# Mutating a nanobody against a putative sterol carrier protein

The nanobody covers a patch of a putative sterol carrier protein from Yoonia, where helices rich in methionine and other nonpolar residues lie beside lysine-bearing strands. All structures and outcomes here are computed, and no affinity has been measured.

Target sequence: MVDLLQRGVDHAPLAGSLKFDSGDDGVIILEDQTVSTVDRDTDCTIKITAPNMAKLIKGKLNPMTGVMTGKLKVSGDARIALKLGELLKS

Starting nanobody: QVQLVESGGGLVQAGGSLTLSCVASGRTFSIQAMGWFRQAPGKEREFVAAIFLVNGTTNYADSVKGRFTISRDDAKNTVYLQMNSLKPEETAVYYCAAMRELTPPGDPGNYDYWGQGTQVTVSS

Computed backbone of the complex, before any changes:
Amino acid sequence: MVDLLQRGVDHAPLAGSLKFDSGDDGVIILEDQTVSTVDRDTDCTIKITAPNMAKLIKGKLNPMTGVMTGKLKVSGDARIALKLGELLKS
Amino acid sequence: QVQLVESGGGLVQAGGSLTLSCVASGRTFSIQAMGWFRQAPGKEREFVAAIFLVNGTTNYADSVKGRFTISRDDAKNTVYLQMNSLKPEETAVYYCAAMRELTPPGDPGNYDYWGQGTQVTVSS
């Protein structure tokens, strides 16, 4: 999980900061080319389970479909979440 | 704080059309989606339509698809509900609502801000 995200941001830094919040399974935070598991406030938060996060990162879950079916919730600057989706497709 | 003010309600004959407006003010940058709900006397509040502000994606209740259109004017912080081919059973108070998180738009519990409502009466 973290390794896939690190390779993604190494090629195309994320503008702004984004948190994947999996509750008891912890957090993954992306900013620029950094991937961290230490919780903090970010510009965008995606609340998602670890299995659904794996699908999202592998391109097997469309972000808007995830919102519509309740598989993820987005708060803060949602444009950052859209940009991440573009990065992961490459 | 976000305030929502509806307008455009009134009396219309069955088969007629009406446009509702909802103006958002305050900290509108925090809103992810806006939508419309309606409540007839003695009934539960029901979803009508919503629009996601990040990309303009729209969602409609099955009962209104093809007859109602939700749209927005970002410069005016306004969303519109165009209602065509109105039926007497669509008589209700129509509420504008807004959410801070992108979540399923059909659940009223997902909405953080609500307007005061505007009455729509469709005569037979």

Numbering is sequential along each chain, not by an antibody scheme. In the binder's CDR2 loop, F52 rests against target M64, V67 and M68, and V54 against target A78, R79 and L82. In CDR3, E101 forms a salt bridge with target K47, while L102 lies against target V67 and V74, sharing a backbone hydrogen bond with the latter.

Mutations are always in the binder. Each variant is built from and compared with the reference, the best design so far.

## V54D, N55I and P104L

Do these mutations cost us any binding? No, predicted binding holds, and the reference stays. D54 gives up valine's nonpolar contacts, but I55 reaches target L82, perhaps compensating. L104 trades proline's contacts with target M68 and G70 for target T69 and a backbone hydrogen bond to target V67.

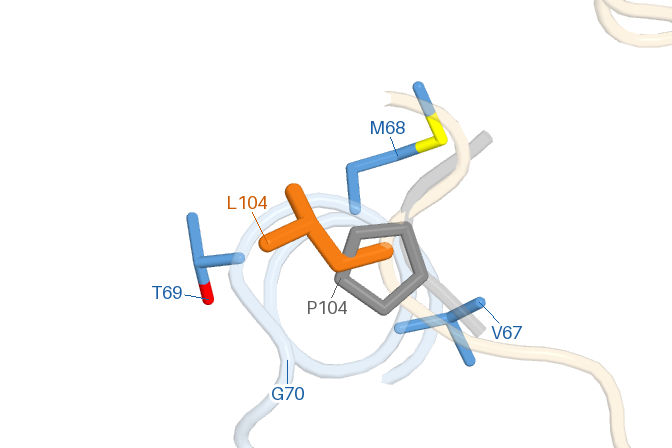
P104L beside target V67, M68, T69 and G70, with the old side chain gray, the new one orange and the target blue. Only one of the repeated predictions is pictured each time, with dashes for its possible hydrogen bonds; the text follows the consensus of the predictions, so the two can differ.

## F52D, V54I and R100N

What happens to binding with this set? It is predicted to get far weaker, with no reliable placement on the target. Putting a charge where F52 meets the target's methionines is a plausible cause, though not isolated.

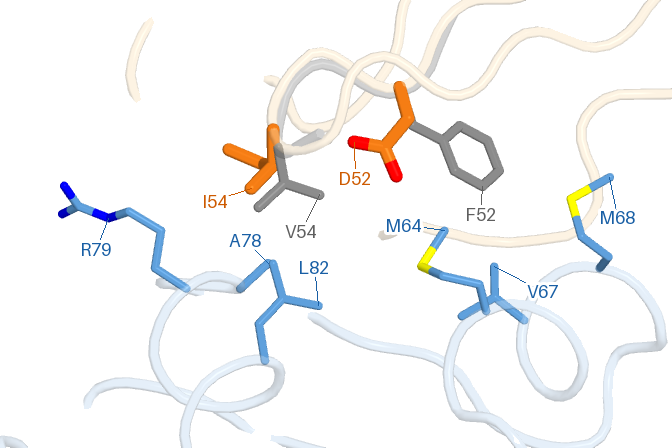
V54I and F52D, overlaid on the reference pose, near target M64, M68 and L82.

## R100K and L102I

Does this pair tend to improve or spoil binding? It spoils predicted binding, leaving the pose uncertain. R100 only grazes the target, so suspicion falls on isoleucine, whose branch near the backbone may fit poorly against target V74.

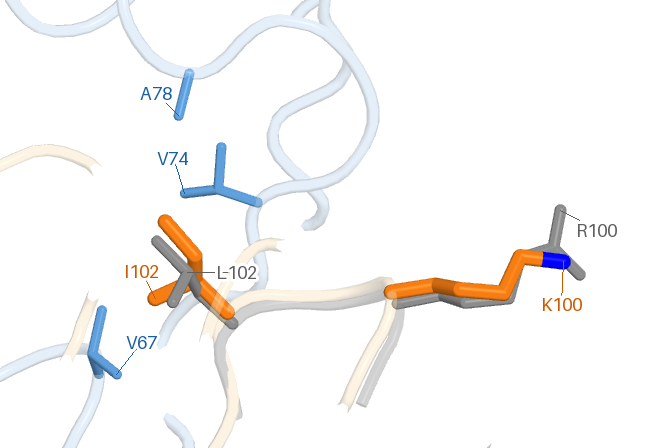
L102I and R100K near target V67, V74 and A78.

## Q32S, V54W and T57A

Is this variant better, worse or tied? Far worse, by prediction, and no dependable pose emerges. Serine may be too short for Q32's hydrogen bond to the backbone of target G76, and tryptophan may crowd valine's site.

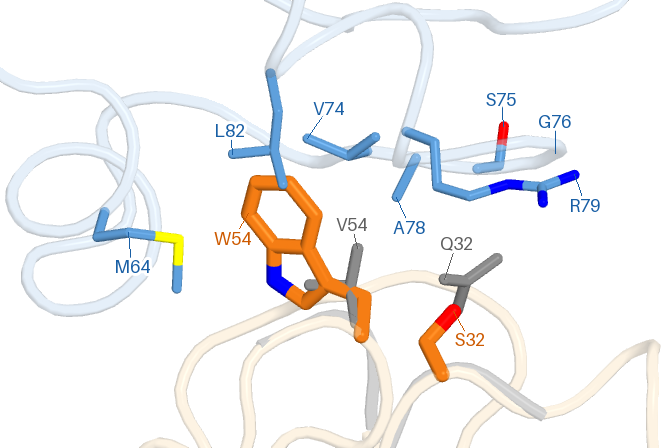
V54W and Q32S, overlaid on the reference pose, near target G76, A78 and L82.

## F52Y and L102N

Is there a price for these changes? Yes, a large loss of predicted binding. The new contacts are uncertain, but both mutations add polarity around target V67, which probably prefers nonpolar neighbors.

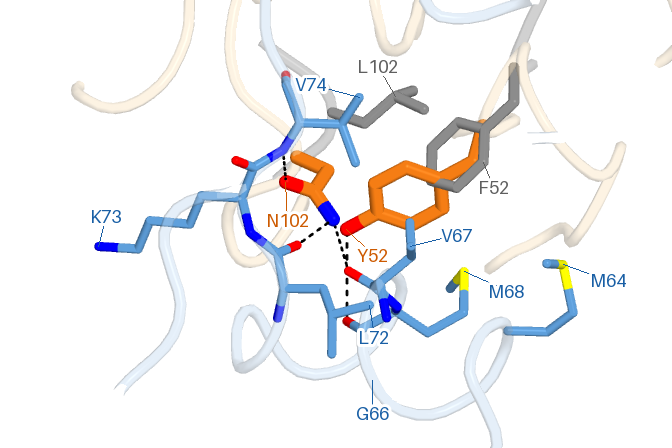
L102N and F52Y near target M64, V67, M68 and V74.

## F52S, L102M and P104L

Where does this combination leave binding? Much weaker in the prediction, without a settled pose. P104L has already appeared in a tie, so losing the ring at 52 or leucine's shape at 102 seems the likelier cause.

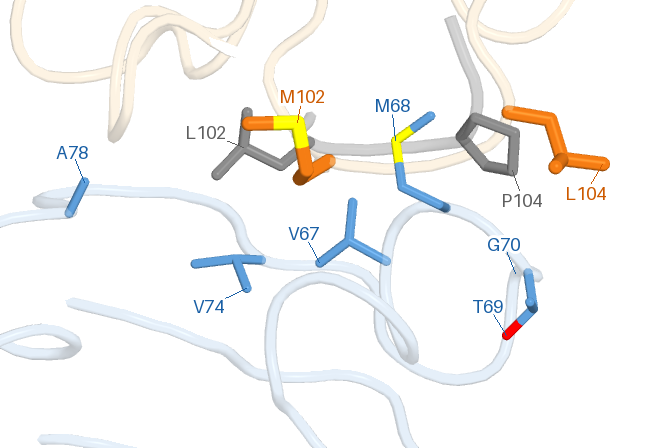
L102M and P104L near target V67, M68 and V74.

## V54S and N59D

Do these mutations help or harm binding? They are predicted to harm it greatly, and the binder has no clear placement. Serine offers less nonpolar surface to target A78 and L82, while aspartate would bring a charge beside target M68; either could matter.

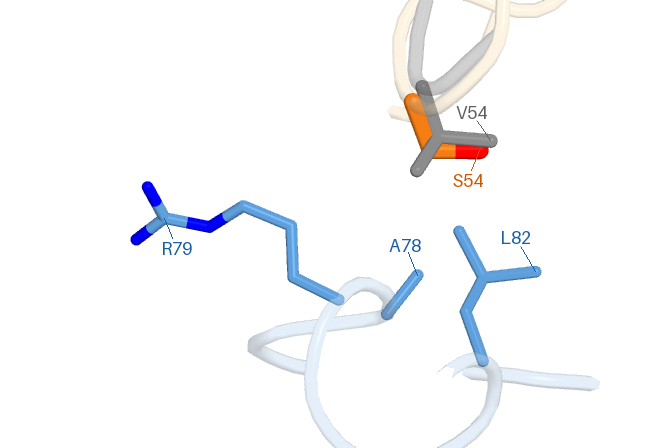
V54S near target A78, R79 and L82.

## N59R, E101A and T103S

Better, worse or a tie? Far worse, as computed, with no trustworthy pose. Alanine cannot keep E101's salt bridge to target K47, although a bulky arginine beside target M68 could also be responsible.

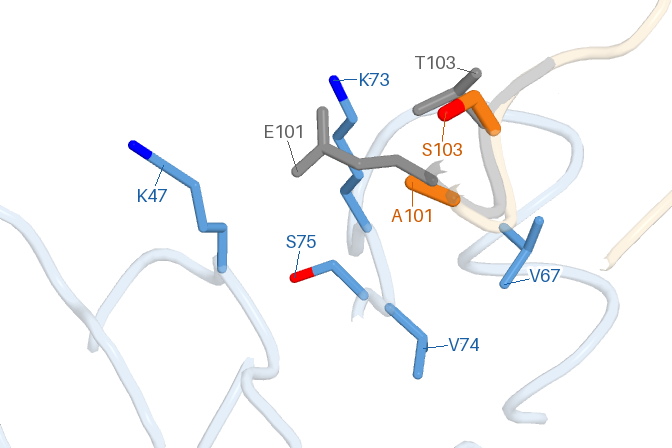
E101A and T103S near target K47, K73 and S75.

## F52V and V54Y

Do we lose binding with this pair? Yes, predicted binding falls sharply, and the contacts are unresolved. Valine may be too small to span target M64 and M68, and tyrosine too large beside target A78.

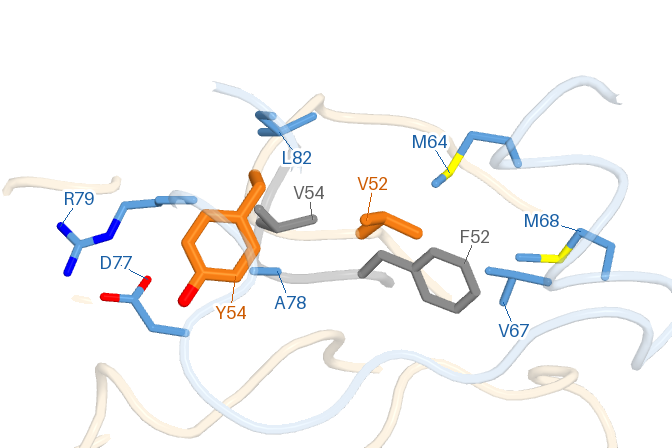
V54Y and F52V near target M64, M68, A78 and L82.

## L102F and T103S

How does binding respond here? It is expected to weaken greatly, with no convincing pose. A rigid ring may not fit leucine's place against target V67 and V74; serine's share cannot be separated out.

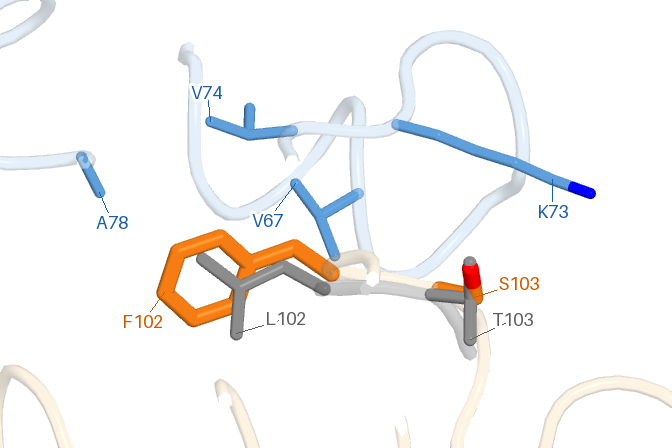
L102F and T103S near target V67, K73 and V74.

## Q32N, V54I and G106R

Would these mutations improve or spoil binding? They greatly improve it in the prediction, and this variant becomes the reference.

I54 sits against target A78 and L82, where a slightly larger nonpolar side chain may fit more snugly. N32 only brushes target G76, losing the hydrogen bond, and R106 makes no lasting contact. Binder E101 switches its salt bridge from target K47 to K73 and gains a hydrogen bond to target S75. No single mutation can take the credit.

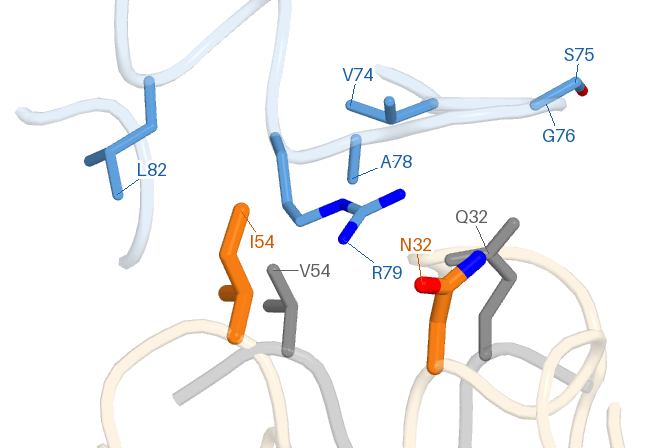
V54I and Q32N near target G76, A78 and L82.

## T57I, T58R and P104D

Does this variant rank above, below or level with the reference? Below, by prediction. I57 keeps threonine's contact with target M64, and R58 has no steady partner. D104 gains a backbone hydrogen bond to target V67 but loses target G70, while binder E101 drops its bonds to target K73 and S75 and returns to K47.

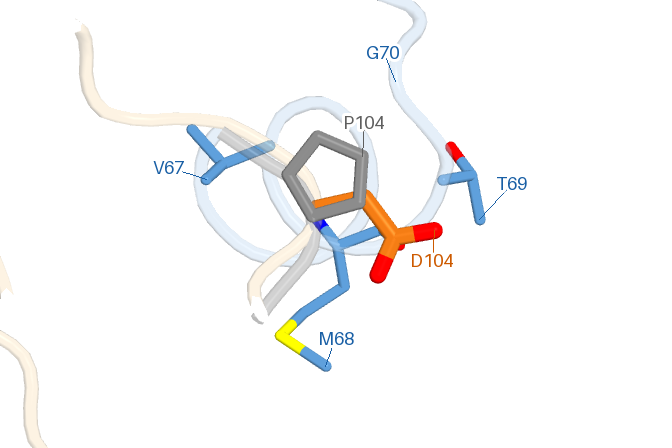
P104D near target V67, M68 and G70.

## T57I and P104D

Does this pair alone cost any binding? Yes, predicted binding drops. Contacts shift much as before, with an added hydrogen bond from binder R106 to the backbone of target M68. The loss therefore does not require T58R; exchanging a rigid proline for a charge beside methionine may explain it, though T57I remains a suspect.

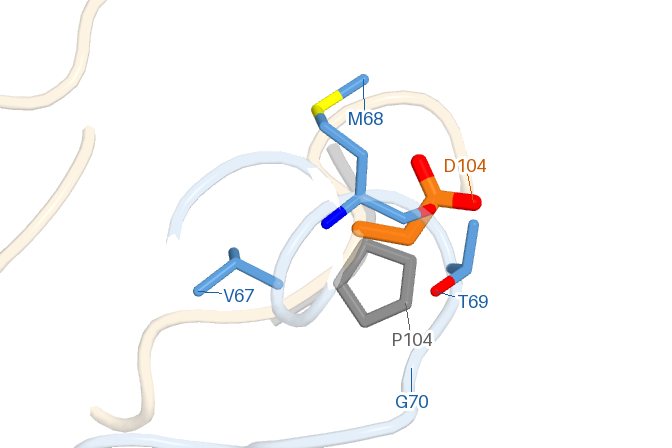
P104D beside target V67, M68, T69 and G70.

## R100L and T103S

What happens if we make these changes? Predicted binding improves, and both carry forward in the new reference. L100 skims target V74 and S75, where arginine has no steady contact, and S103 touches target K73 more lightly than threonine. Binder I54 adds target R79, and E101 trades its bonds to target K73 and S75 for the K47 bridge. That trade also occurs in weaker variants, so the contacts do not clearly explain the gain.

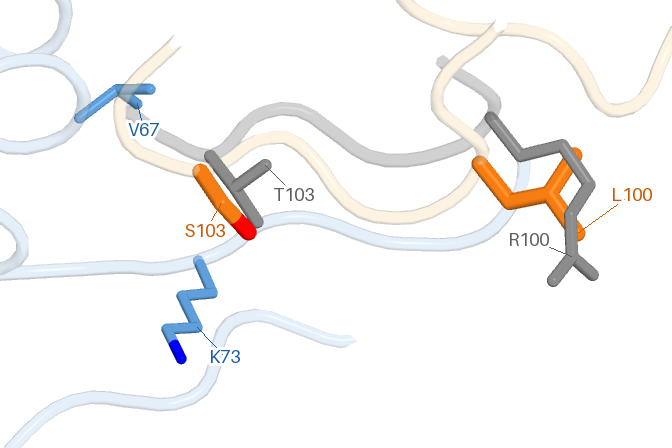
T103S and R100L with target V67 and K73.

## N32S and S103L

Is this pair likely to help or hurt? It hurts predicted binding badly, leaving no reliable pose. In the current reference, N32 hydrogen-bonds to the backbone of target G76. Serine may fall short of it, or leucine may sit poorly beside target K73.

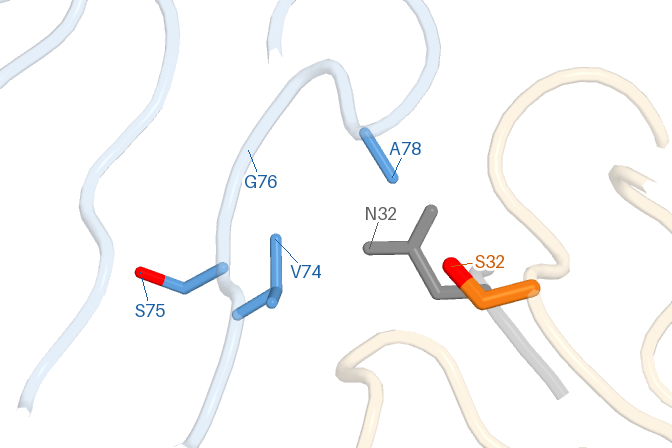
N32S near target S75, G76 and A78.

## T58Y and P104N

Should we call this better, worse or even? Far worse, as modelled. Y58 finds no steady partner. N104 hydrogen-bonds to the backbone of target V67 and M68 but loses target G70, and binder L102 slips off target V67. The added bonds apparently do not repay the disturbed packing.

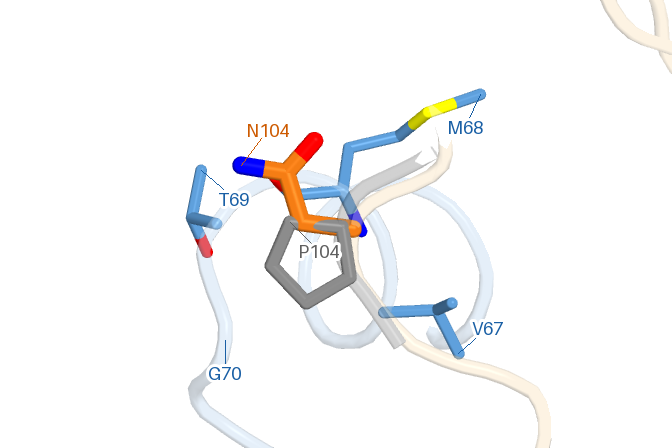
P104N near target V67, M68 and G70.

## F52Y and S103Y

Do these tyrosines cost us anything? Yes, a great deal of predicted binding. Y52 keeps phenylalanine's partners and Y103 leans on target K73, but binder N32 loses its bond to target G76, and E101 its bridge to target K47. The extra bulk may displace the loops.

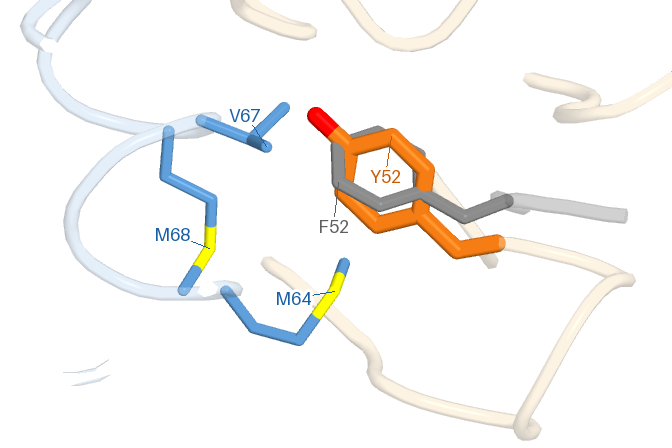
F52Y near target M64, V67 and M68.

## N55G, S103T and P104G

What becomes of binding with this set? It is predicted to weaken. G55 loses a faint contact with target M64, while T103 meets target K73 and hydrogen-bonds to the backbone of target L72. G104 bonds to the backbone of target V67 but gives up proline's contacts, and the glycines may loosen the loops.

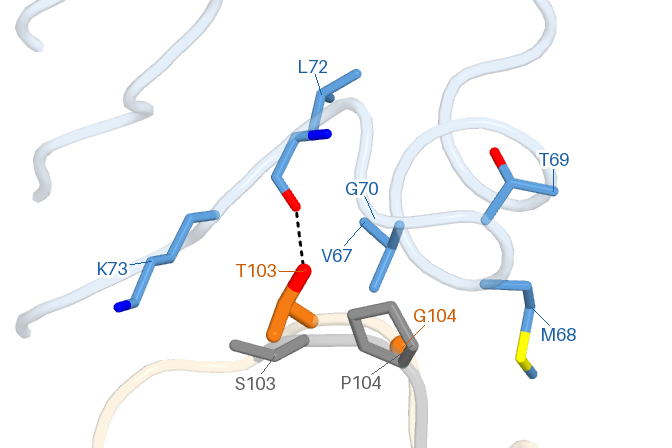
P104G and S103T near target V67, M68, L72 and K73.

## The resulting design

The best design carries Q32N, V54I, R100L, T103S and G106R. It is predicted to bind far better than the start, with a confidently modelled interface.

Its sequence: QVQLVESGGGLVQAGGSLTLSCVASGRTFSINAMGWFRQAPGKEREFVAAIFLINGTTNYADSVKGRFTISRDDAKNTVYLQMNSLKPEETAVYYCAAMLELSPPRDPGNYDYWGQGTQVTVSS

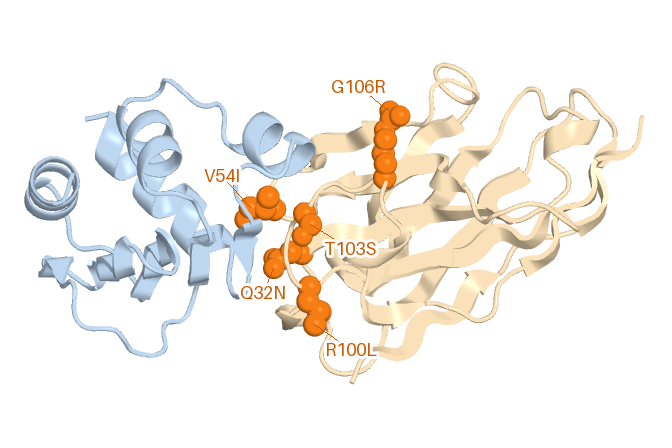
The whole complex, with the target pale blue, the binder pale orange and side chains that differ from the start as orange spheres.

## What this target wants

The predictions favor a closely fitted nonpolar core: binder F52 across target M64, V67 and M68, a medium-sized I54 against target A78, R79 and L82, and L102 against target V67 and V74. Binder P104 and P105 cover target M68, while T57 and N59 flank the target's methionines.

Around that core, they favor an amide at binder position 32 for target G76, glutamate at 101 for the target's lysines, and a small serine at 103 in combination with L100.

They argue against polar or reshaped side chains at 52 and 102, aromatic rings at 54, and bulk at 103. Replacing P104 can add a backbone hydrogen bond, yet no such variant improves predicted binding. Because every variant combines mutations, these preferences remain inferences.